Variants of a minibinder against an Actinomycetes SnoaL-like domain-containing protein

The target is a SnoaL-like domain-containing protein from Actinomycetes: MRTPHGTDPKRFIAGFFTSFTADILGSDEDPARIVDRYHTPDIVQIADGNRIDRDKLIAHTRPVRKNRPVSRVEVHEALASGDDIAARYTLHVRQRGKELAIEVHFFGRFTPDGRMRRAHMLTRTLPAAAADDERSHPALPGDHDPGL

The starting design is a 71-residue minibinder: SLEFLTPNQKTLRELIQEAVEIVEKHLAKHPDEEEAQEALKEFKKALEDGEYESVSPLRLKYWLFYGGDDQ

The two are predicted to dock like this:
Amino acid sequence: MRTPHGTDPKRFIAGFFTSFTADILGSDEDPARIVDRYHTPDIVQIADGNRIDRDKLIAHTRPVRKNRPVSRVEVHEALASGDDIAARYTLHVRQRGKELAIEVHFFGRFTPDGRMRRAHMLTRTLPAAAADDERSHPALPGDHDPGL
Amino acid sequence: SLEFLTPNQKTLRELIQEAVEIVEKHLAKHPDEEEAQEALKEFKKALEDGEYESVSPLRLKYWLFYGGDDQ
Repeated sequence: MRTPHGTDPKRFIAGFFTSFTADILGSDEDPARIVDRYHTPDIVQIADGNRIDRDKLIAHTRPVRKNRPVSRVEVHEALASGDDIAARYTLHVRQRGKELAIEVHFFGRFTPDGRMRRAHMLTRTLPAAAADDERSHPALPGDHDPGL
Repeated sequence: SLEFLTPNQKTLRELIQEAVEIVEKHLAKHPDEEEAQEALKEFKKALEDGEYESVSPLRLKYWLFYGGDDQ
């Protein structure tokens, strides 16, 4: 089973999100036109239980344009069946002084022309380095010792 | 002393604390905004309970990087 334009599902998902972000950032184009280029008018996304519709997608373009953090999508795997695409990817976001990596499990339904109609996402913040994820651990004193 | 941890690392707890500050500033200007009220409630409860992974990562991302006029 292939995506609507015969594209590999990993490439489709990576291109979808990358192009959407690029169109938001690259012009003063009406946000509603950009959202409608990538989504159907009846779009509903459920992200970690939170509902996101067309009006919310449009409203969220303004802070994206204002704050312009660096982001990228790293797709690990994707499968397609008919109009459905399932994917696991990591969203990397960074702005001065902070960064976040989010693992996303994505199930989406797309139209034949490649617009998203439905999505469900379950996400997990990727843990900080091992020191933050370990419970207790006999540790050598070293937090203040930069070389050794 | 925590200042000498690995560069570019912040704990999930610290990120949620920053998000609370951002949402509180936003709510001072927009007190009736339901999305901000819900985010603040979620973030504060996670900090109180120590349940940092209960916070929606996409909501956290939104406020840390996109939300608030005063970032």

All structures and binding effects described here are computed predictions, and none has been measured.

(1) The first variant applies L15I/L60K to the starting design, which serves as the initial baseline. Binder Leu15, in helix 1, rests against target Lys98, while Leu60, in helix 3, only grazes target Leu100. The modelled interface deteriorates, and the binder cannot be placed reliably. A β-branched side chain may fit poorly at position 15, or a new charge may be unwelcome beside the nonpolar target leucine.

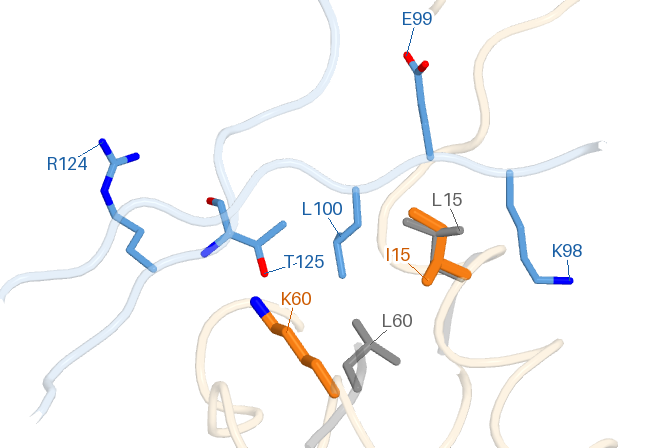
L15I/L60K overlaid on the earlier pose near target Lys98, Glu99 and Leu100, with old side chains in gray, new ones in orange and target residues in blue. In every panel, a dashed line is a polar contact in that particular model; the text goes by what most predictions agree on, which may be fewer bonds.

(2) N8F/H26Y/K61L/Y66D alters two helix 1 residues that have no persistent target contact and two interface residues in helix 3. Binder Lys61 lies against target Val93 and Ile102. Binder Tyr66 covers target Pro63, Val64 and Pro69 and has a backbone hydrogen bond to Asn67. The modelled interface deteriorates, leaving no dependable binding geometry. Placing aspartate against a nonpolar patch is a plausible cause, although the other mutations may contribute.

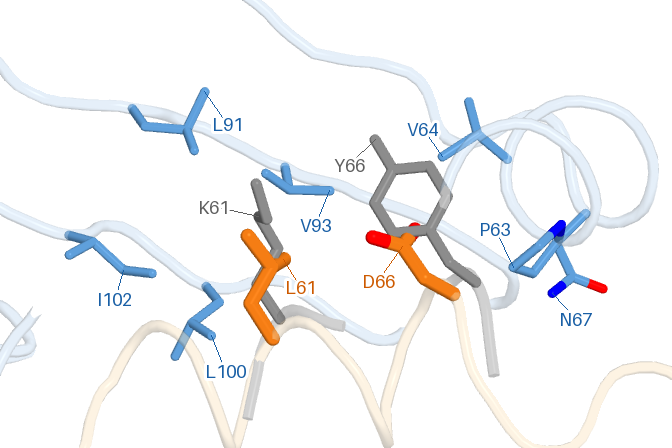
Y66D and K61L beside target Pro63, Val64, Val93 and Ile102.

(3) F65D/Y66Q/G68N/D70N changes the end of helix 3 and the following loop. Binder Phe65 contacts target Pro69 and the strand residues Val93, Arg94, Gln95, Lys98, Glu99 and Leu100. Binder Tyr66 occupies the neighbouring patch, and Gly68 and Asp70 brush target Lys66. With these mutations the modelled interface deteriorates, and the binder's position becomes uncertain. Exchanging both aromatic rings for polar groups probably sacrifices much of the buried nonpolar surface.

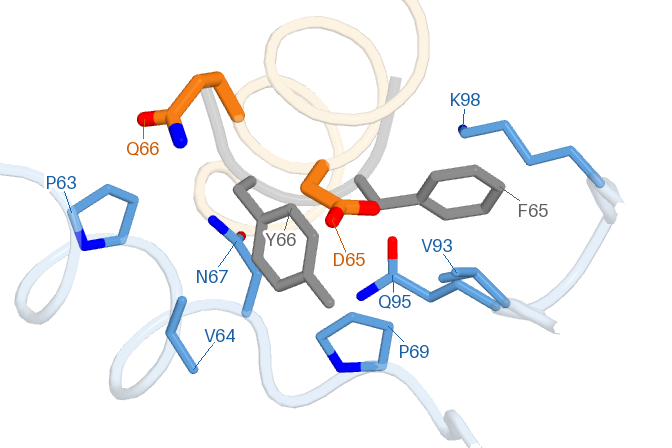
F65D and Y66Q overlaid on the earlier pose, with target Pro63, Val64, Pro69 and Val93.

(4) L58I/F65Y makes two conservative substitutions in helix 3, where binder Leu58 meets target Thr123 and Phe65 lies across the target strands around Val93 and Leu100. Here the modelled interface deteriorates, with no reliable complex to inspect. The added hydroxyl may be buried without a partner, or isoleucine may distort the packing at position 58.

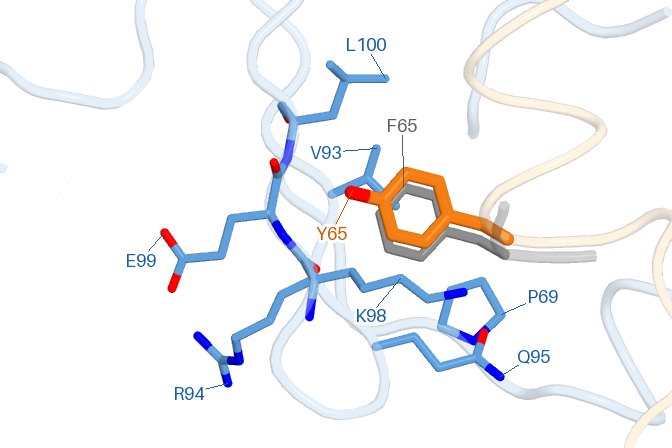
F65Y among target Pro69, Val93, Gln95 and Leu100.

(5) F4L replaces a residue in the binder's N-terminal loop that makes no lasting contact with the target. The modelled interface is essentially unchanged in quality, and the baseline stays. Leu4 also remains clear of the target, although binder Glu35 gains a hydrogen bond to target His60. One hydrophobic side chain seems to serve about as well as the other here.

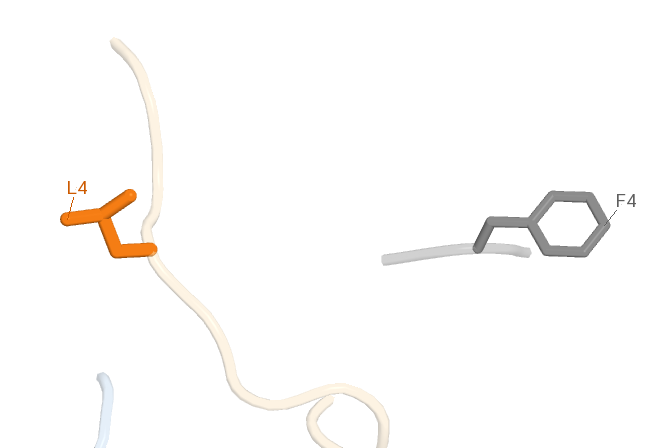
F4L with the old binder overlaid on the new pose and no target residue close enough to draw.

(6) In P57L/R59L, both mutations fall early in helix 3. Binder Pro57 nestles against target Ile102, Thr123, Arg124 and Thr125, whereas Arg59 only just reaches target Asn50. The modelled interface deteriorates, and no trustworthy pose emerges. Proline's compact ring probably suits both the helix start and the closely packed strand surface, but the loss of arginine could also matter.

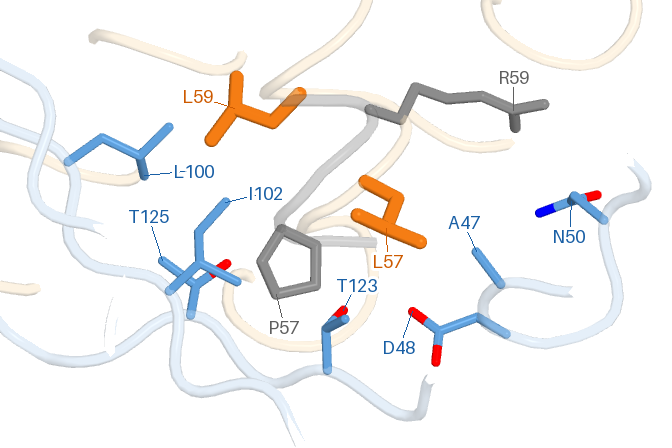
P57L/R59L near target Asn50, Ile102, Thr123 and Thr125.

(7) S1T/T6Y/L58K/Y62L combines mutations at two noncontacting loop positions with two in helix 3. There, binder Leu58 touches target Thr123, and Tyr62 leans on the target helix at His60 and Pro63. Relative to the baseline, the modelled interface deteriorates and loses its defined arrangement. Burying a charge at position 58 and removing the ring at 62 are both possible costs.

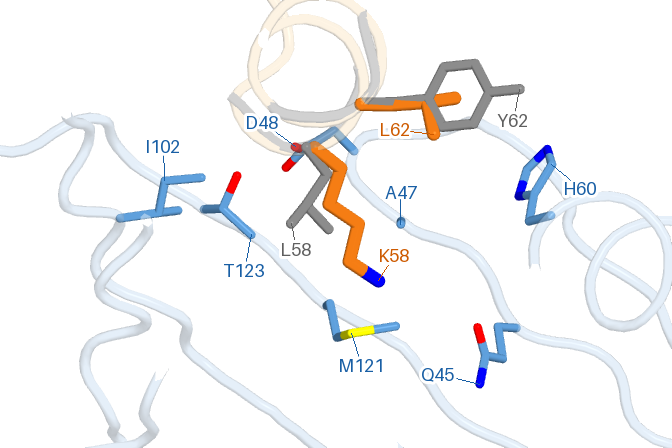
L58K and Y62L overlaid on the earlier pose, with target Asp48, His60, Ile102 and Thr123.

(8) L12S/G68Q replaces binder Leu12, which contacts target Thr125 from helix 1, and loop residue Gly68, which skims target Lys66. The modelled interface neither improves nor deteriorates appreciably, so the variant is not retained. Neither new residue holds a steady target contact, and the binder adopts a different pose. That shift may compensate for the missing leucine, so its value in the original pose remains unclear.

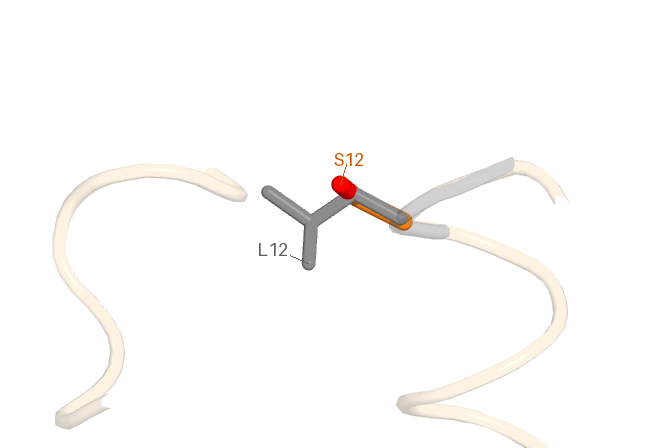
L12S with the old binder overlaid on the new pose and no target residue within drawing range.

(9) Q9Y/L12N alters adjacent turns of helix 1, where binder Gln9 lightly touches target Ala128 and Ala129 and Leu12 meets target Thr125. The modelled interface deteriorates, and the new contacts cannot be assigned with confidence. Because variant 8 tolerates losing Leu12, the likelier causes are the bulky tyrosine or asparagine's low preference for helices.

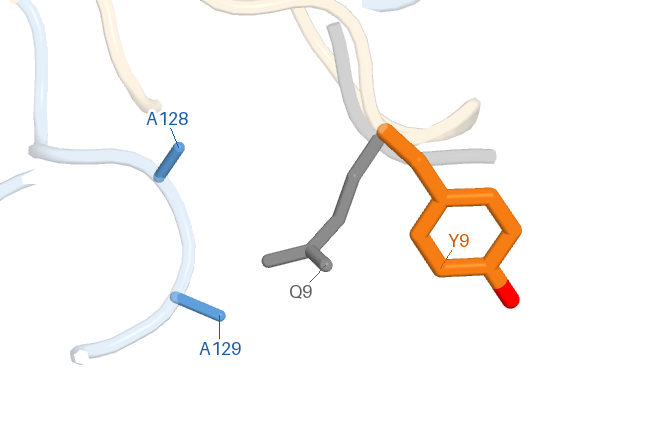
Q9Y overlaid on the earlier pose beside target Ala128 and Ala129.

(10) Y66V shrinks the helix 3 residue that covers target Pro63, Val64 and Pro69. The modelled interface holds about level, and the baseline keeps tyrosine. Binder Val66 gives up target Pro69 but preserves the packing with Pro63 and Val64 and the backbone hydrogen bond to Asn67. A smaller nonpolar side chain thus appears sufficient at this position.

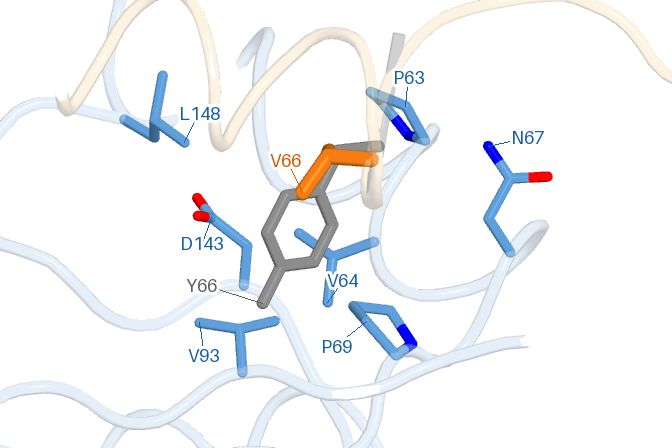
Y66V with target Pro63, Val64, Asn67 and Pro69.

(11) L15Y/G67P changes binder Leu15, which rests on target Lys98, and Gly67, which ends helix 3 without a stable target contact. The modelled interface improves, and this variant becomes the baseline. Tyr15 lies against target Lys98 and Leu100 and forms a hydrogen bond to the backbone of Glu99. Pro67 makes only glancing contacts, while binder Phe65 loses target Pro69. Tyrosine plausibly suits this strand by offering both a ring for packing and a hydroxyl for exposed backbone, although stiffening by proline may also help.

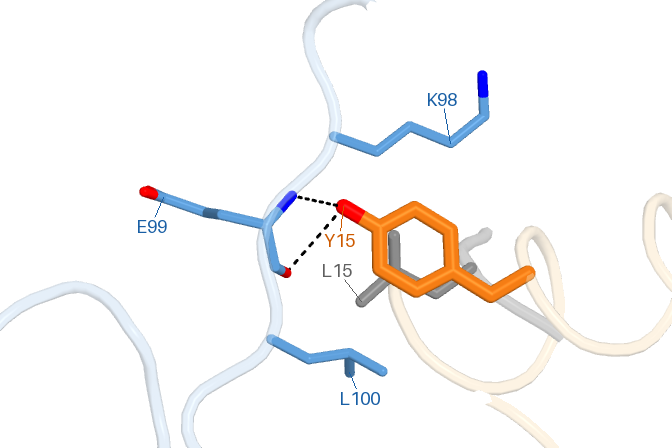
L15Y beside target Lys98, Glu99 and Leu100.

(12) L58S/R59K affects neighbours in helix 3. In the current baseline, binder Leu58 contacts target Thr123, and Arg59 donates a hydrogen bond to target Asn50. The modelled interface deteriorates sharply, with no credible placement of the binder. Serine probably leaves the leucine's space unfilled, and lysine, despite keeping the charge, may not reproduce arginine's bonding geometry.

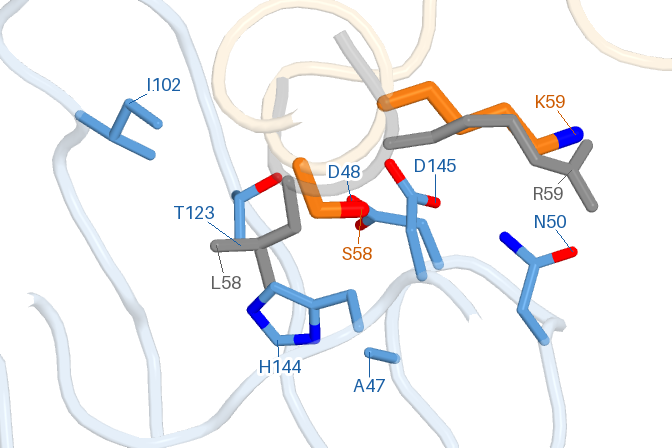
L58S/R59K near target Asp48, Asn50, Ile102 and Thr123.

(13) N8H/G68K replaces binder Asn8, now against target Pro127 from helix 1, and Gly68, in marginal contact with target Lys66. With this pair the modelled interface improves, and both mutations are carried forward. His8 has no persistent partner, while Lys68 makes backbone hydrogen bonds to target Arg62 and Lys66. Binder Asp69 also gains a backbone hydrogen bond to target Lys66, and Phe65 regains target Pro69, but binder Leu12 and Leu64 lose their packing. A better-seated C-terminal loop may explain the gain, though neither mutation is tested alone.

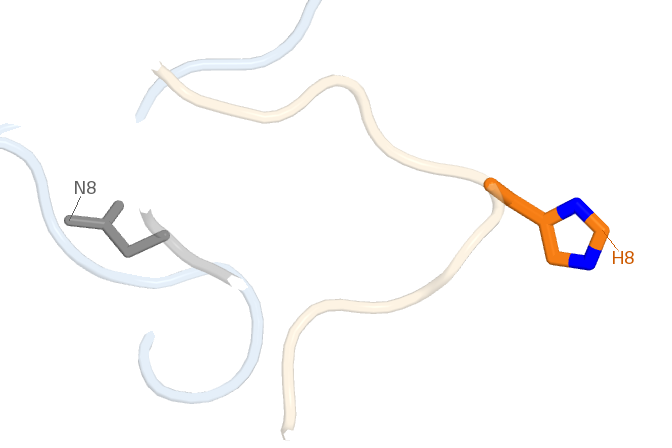
N8H with the old binder overlaid on the new pose and no target residue near enough to show.

(14) P67M/K68G exchanges binder Pro67, which has packing and a backbone hydrogen bond with target Asn67, and Lys68, which has backbone bonds to target Arg62 and Lys66. Overall the modelled interface is comparable, and the baseline stands. Met67 reaches target Pro63, and Gly68 just brushes Asn67. Binder Glu35 and Tyr66 gain hydrogen bonds, while the salt bridge from binder Asp70 to target Lys66 and some packing by binder Tyr62 and Phe65 disappear. The gains and losses seem to cancel.

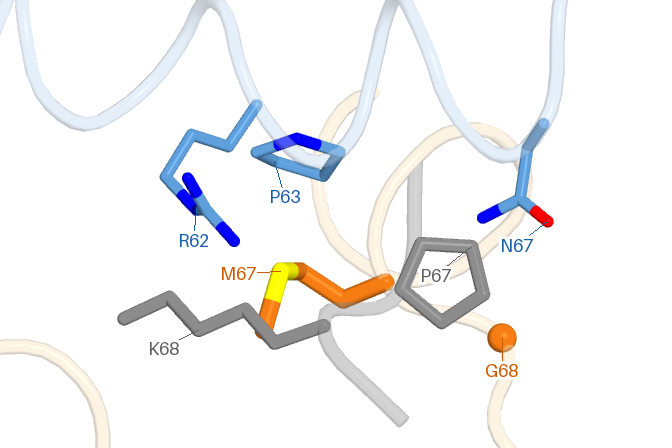
P67M/K68G with target Arg62, Pro63 and Asn67.

(15) L58P/D70F substitutes binder Leu58, next to target Thr123, and the loop residue Asp70, which pairs with target Lys66. The modelled interface deteriorates severely, and no pose is well supported. A second proline directly after binder Pro57 may distort the start of helix 3 while removing leucine's packing, and phenylalanine cannot sustain the salt bridge.

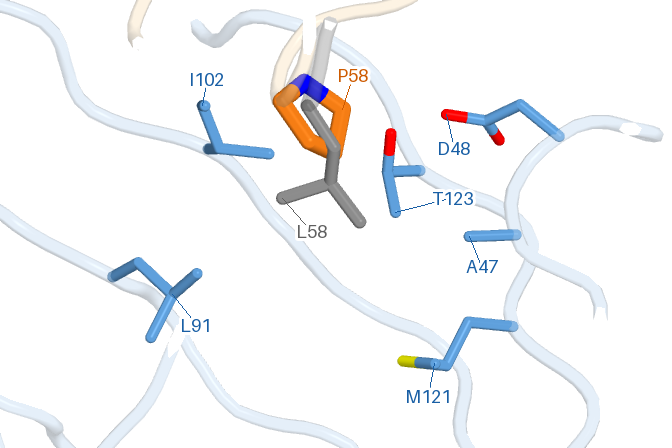
L58P overlaid on the earlier pose near target Ile102, Met121 and Thr123.

(16) F4D puts a charge in the N-terminal loop, where binder Phe4 has no regular contact with the target. The modelled interface improves greatly, making this the new baseline. Asp4 does not engage the target either, but binder His8 now hydrogen-bonds to target Thr125 and lies against Thr125 and Pro127. Binder Tyr62 and Phe65 lose contact with target Leu148 and Pro69, respectively. Since leucine at position 4 makes little difference, a polar, solvent-facing residue may help the start of helix 1 settle. The contacts alone do not explain the size of the gain.

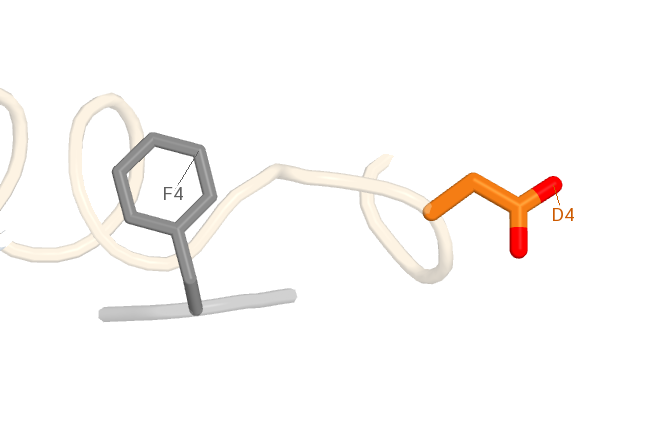
F4D with the old binder overlaid on the new pose and no target residue close enough to appear.

(17) S56N/L64M/P67M/K68G touches both ends of helix 3. Binder Ser56, in the preceding loop, contacts and hydrogen-bonds to target Asp48. Binder Leu64 rests on target Lys98, Pro67 on target Asn67 and Arg96, and Lys68 on target Pro63, and each also makes a backbone hydrogen bond. The modelled interface improves, and all four mutations enter the baseline. Asn56 keeps the bond to Asp48, Met64 preserves the leucine's contacts, and Met67 takes over target Pro63 while retaining a backbone bond to Asn67. Gly68 merely grazes target Arg96. Elsewhere, binder Tyr15 adds packing with target Glu99, Glu35 a salt bridge to target Lys56, and Tyr66 a backbone bond to target Asn67. P67M/K68G is neutral in variant 14, which hints at a role for positions 56 or 64, but that comparison uses a different baseline.

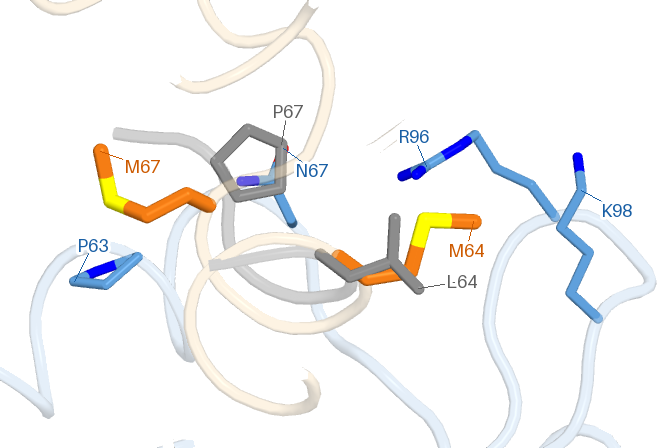
P67M and L64M beside target Pro63, Asn67, Arg96 and Lys98.

(18) Y62F/F65N alters two aromatic residues of helix 3. Binder Tyr62 contacts target His60 and Pro63, and Phe65 spans target Val93 to Gln95 and Lys98 to Leu100. The modelled interface deteriorates markedly. Phe62 retains only Pro63, while Asn65 keeps packing only with Gln95 and adds a backbone hydrogen bond to target Asn67. Binder Tyr66 also loses its contacts with target Val64, Asn67 and Pro69, and new contacts from nearby residues do not compensate. Removing the broad phenylalanine surface is probably the main cost, though Y62F may add to it.

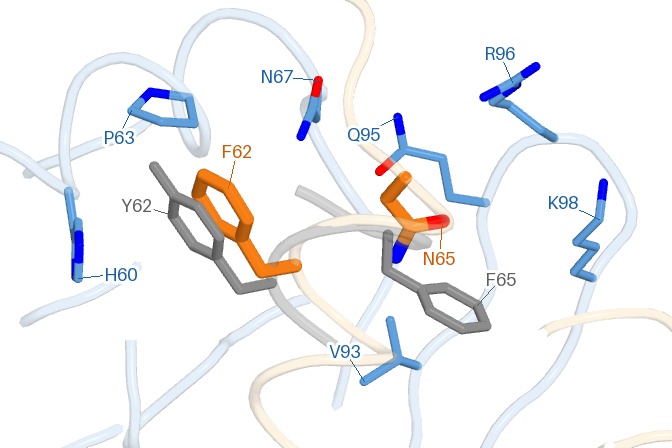
F65N and Y62F with target His60, Pro63, Val93 and Gln95.

(19) Y15Q/P57T replaces binder Tyr15, which lies along target Lys98 to Leu100 and bonds to the Glu99 backbone, and Pro57, which sits against target Ile102 and Thr123 to Thr125. The modelled interface deteriorates steeply, leaving the binder without a reliable position, and the baseline is kept. Glutamine lacks tyrosine's flat ring and threonine lacks proline's rigidity, so two separate contacts with the target strands may weaken together.

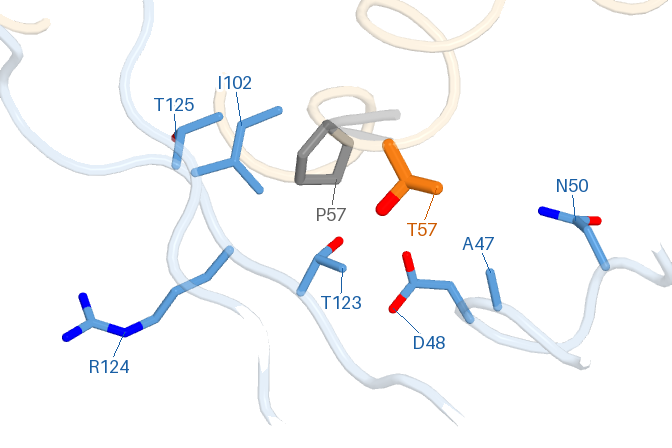
P57T overlaid on the earlier pose near target Ile102, Thr123, Arg124 and Thr125.

The best design overall is variant 17, which differs from the start by F4D/N8H/L15Y/S56N/L64M/G67M. Its interface is predicted with confidence and ranks far above that of the starting design.

Final sequence: SLEDLTPHQKTLREYIQEAVEIVEKHLAKHPDEEEAQEALKEFKKALEDGEYESVNPLRLKYWMFYMGDDQ

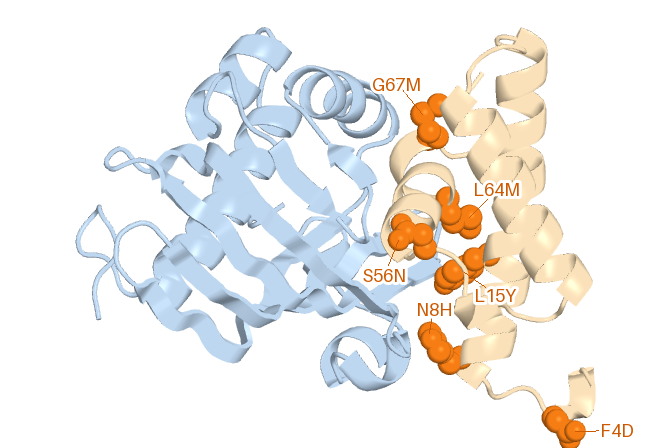
The whole final complex, with the target in pale blue, the binder in pale orange and side chains that differ from the start as orange spheres.

The predictions favor a binder whose helix 3 presents a largely nonpolar face to this target. Binder Pro57 and Leu58 fit against target Ile102 and Thr123, Lys61 lies over target Leu91, Val93 and Ile102, and Phe65 covers the target strands around Val93 and Leu100. Binder Tyr62, Tyr66 and Met67 meet the target helix from His60 to Asn67, with valine an acceptable alternative at 66.

Around this core, the favored design has Tyr15 along target Lys98 to Leu100, His8 and Leu12 at target Thr125, and a small hydrogen-bonding residue at binder position 56 for target Asp48. Binder Glu18 pairs with target Arg96 and Lys98, and Glu35 with target Lys56. Aspartate at binder position 4, outside the contact surface, gives the only predicted gain traced to a single mutation.

The predictions disfavor variants that replace binder Pro57, Leu58 or Phe65, even conservatively, or that put aspartate or glutamine at position 66. Each of those mutations occurs alongside others, so the case for preserving the nonpolar face as a whole is stronger than the case for any one residue.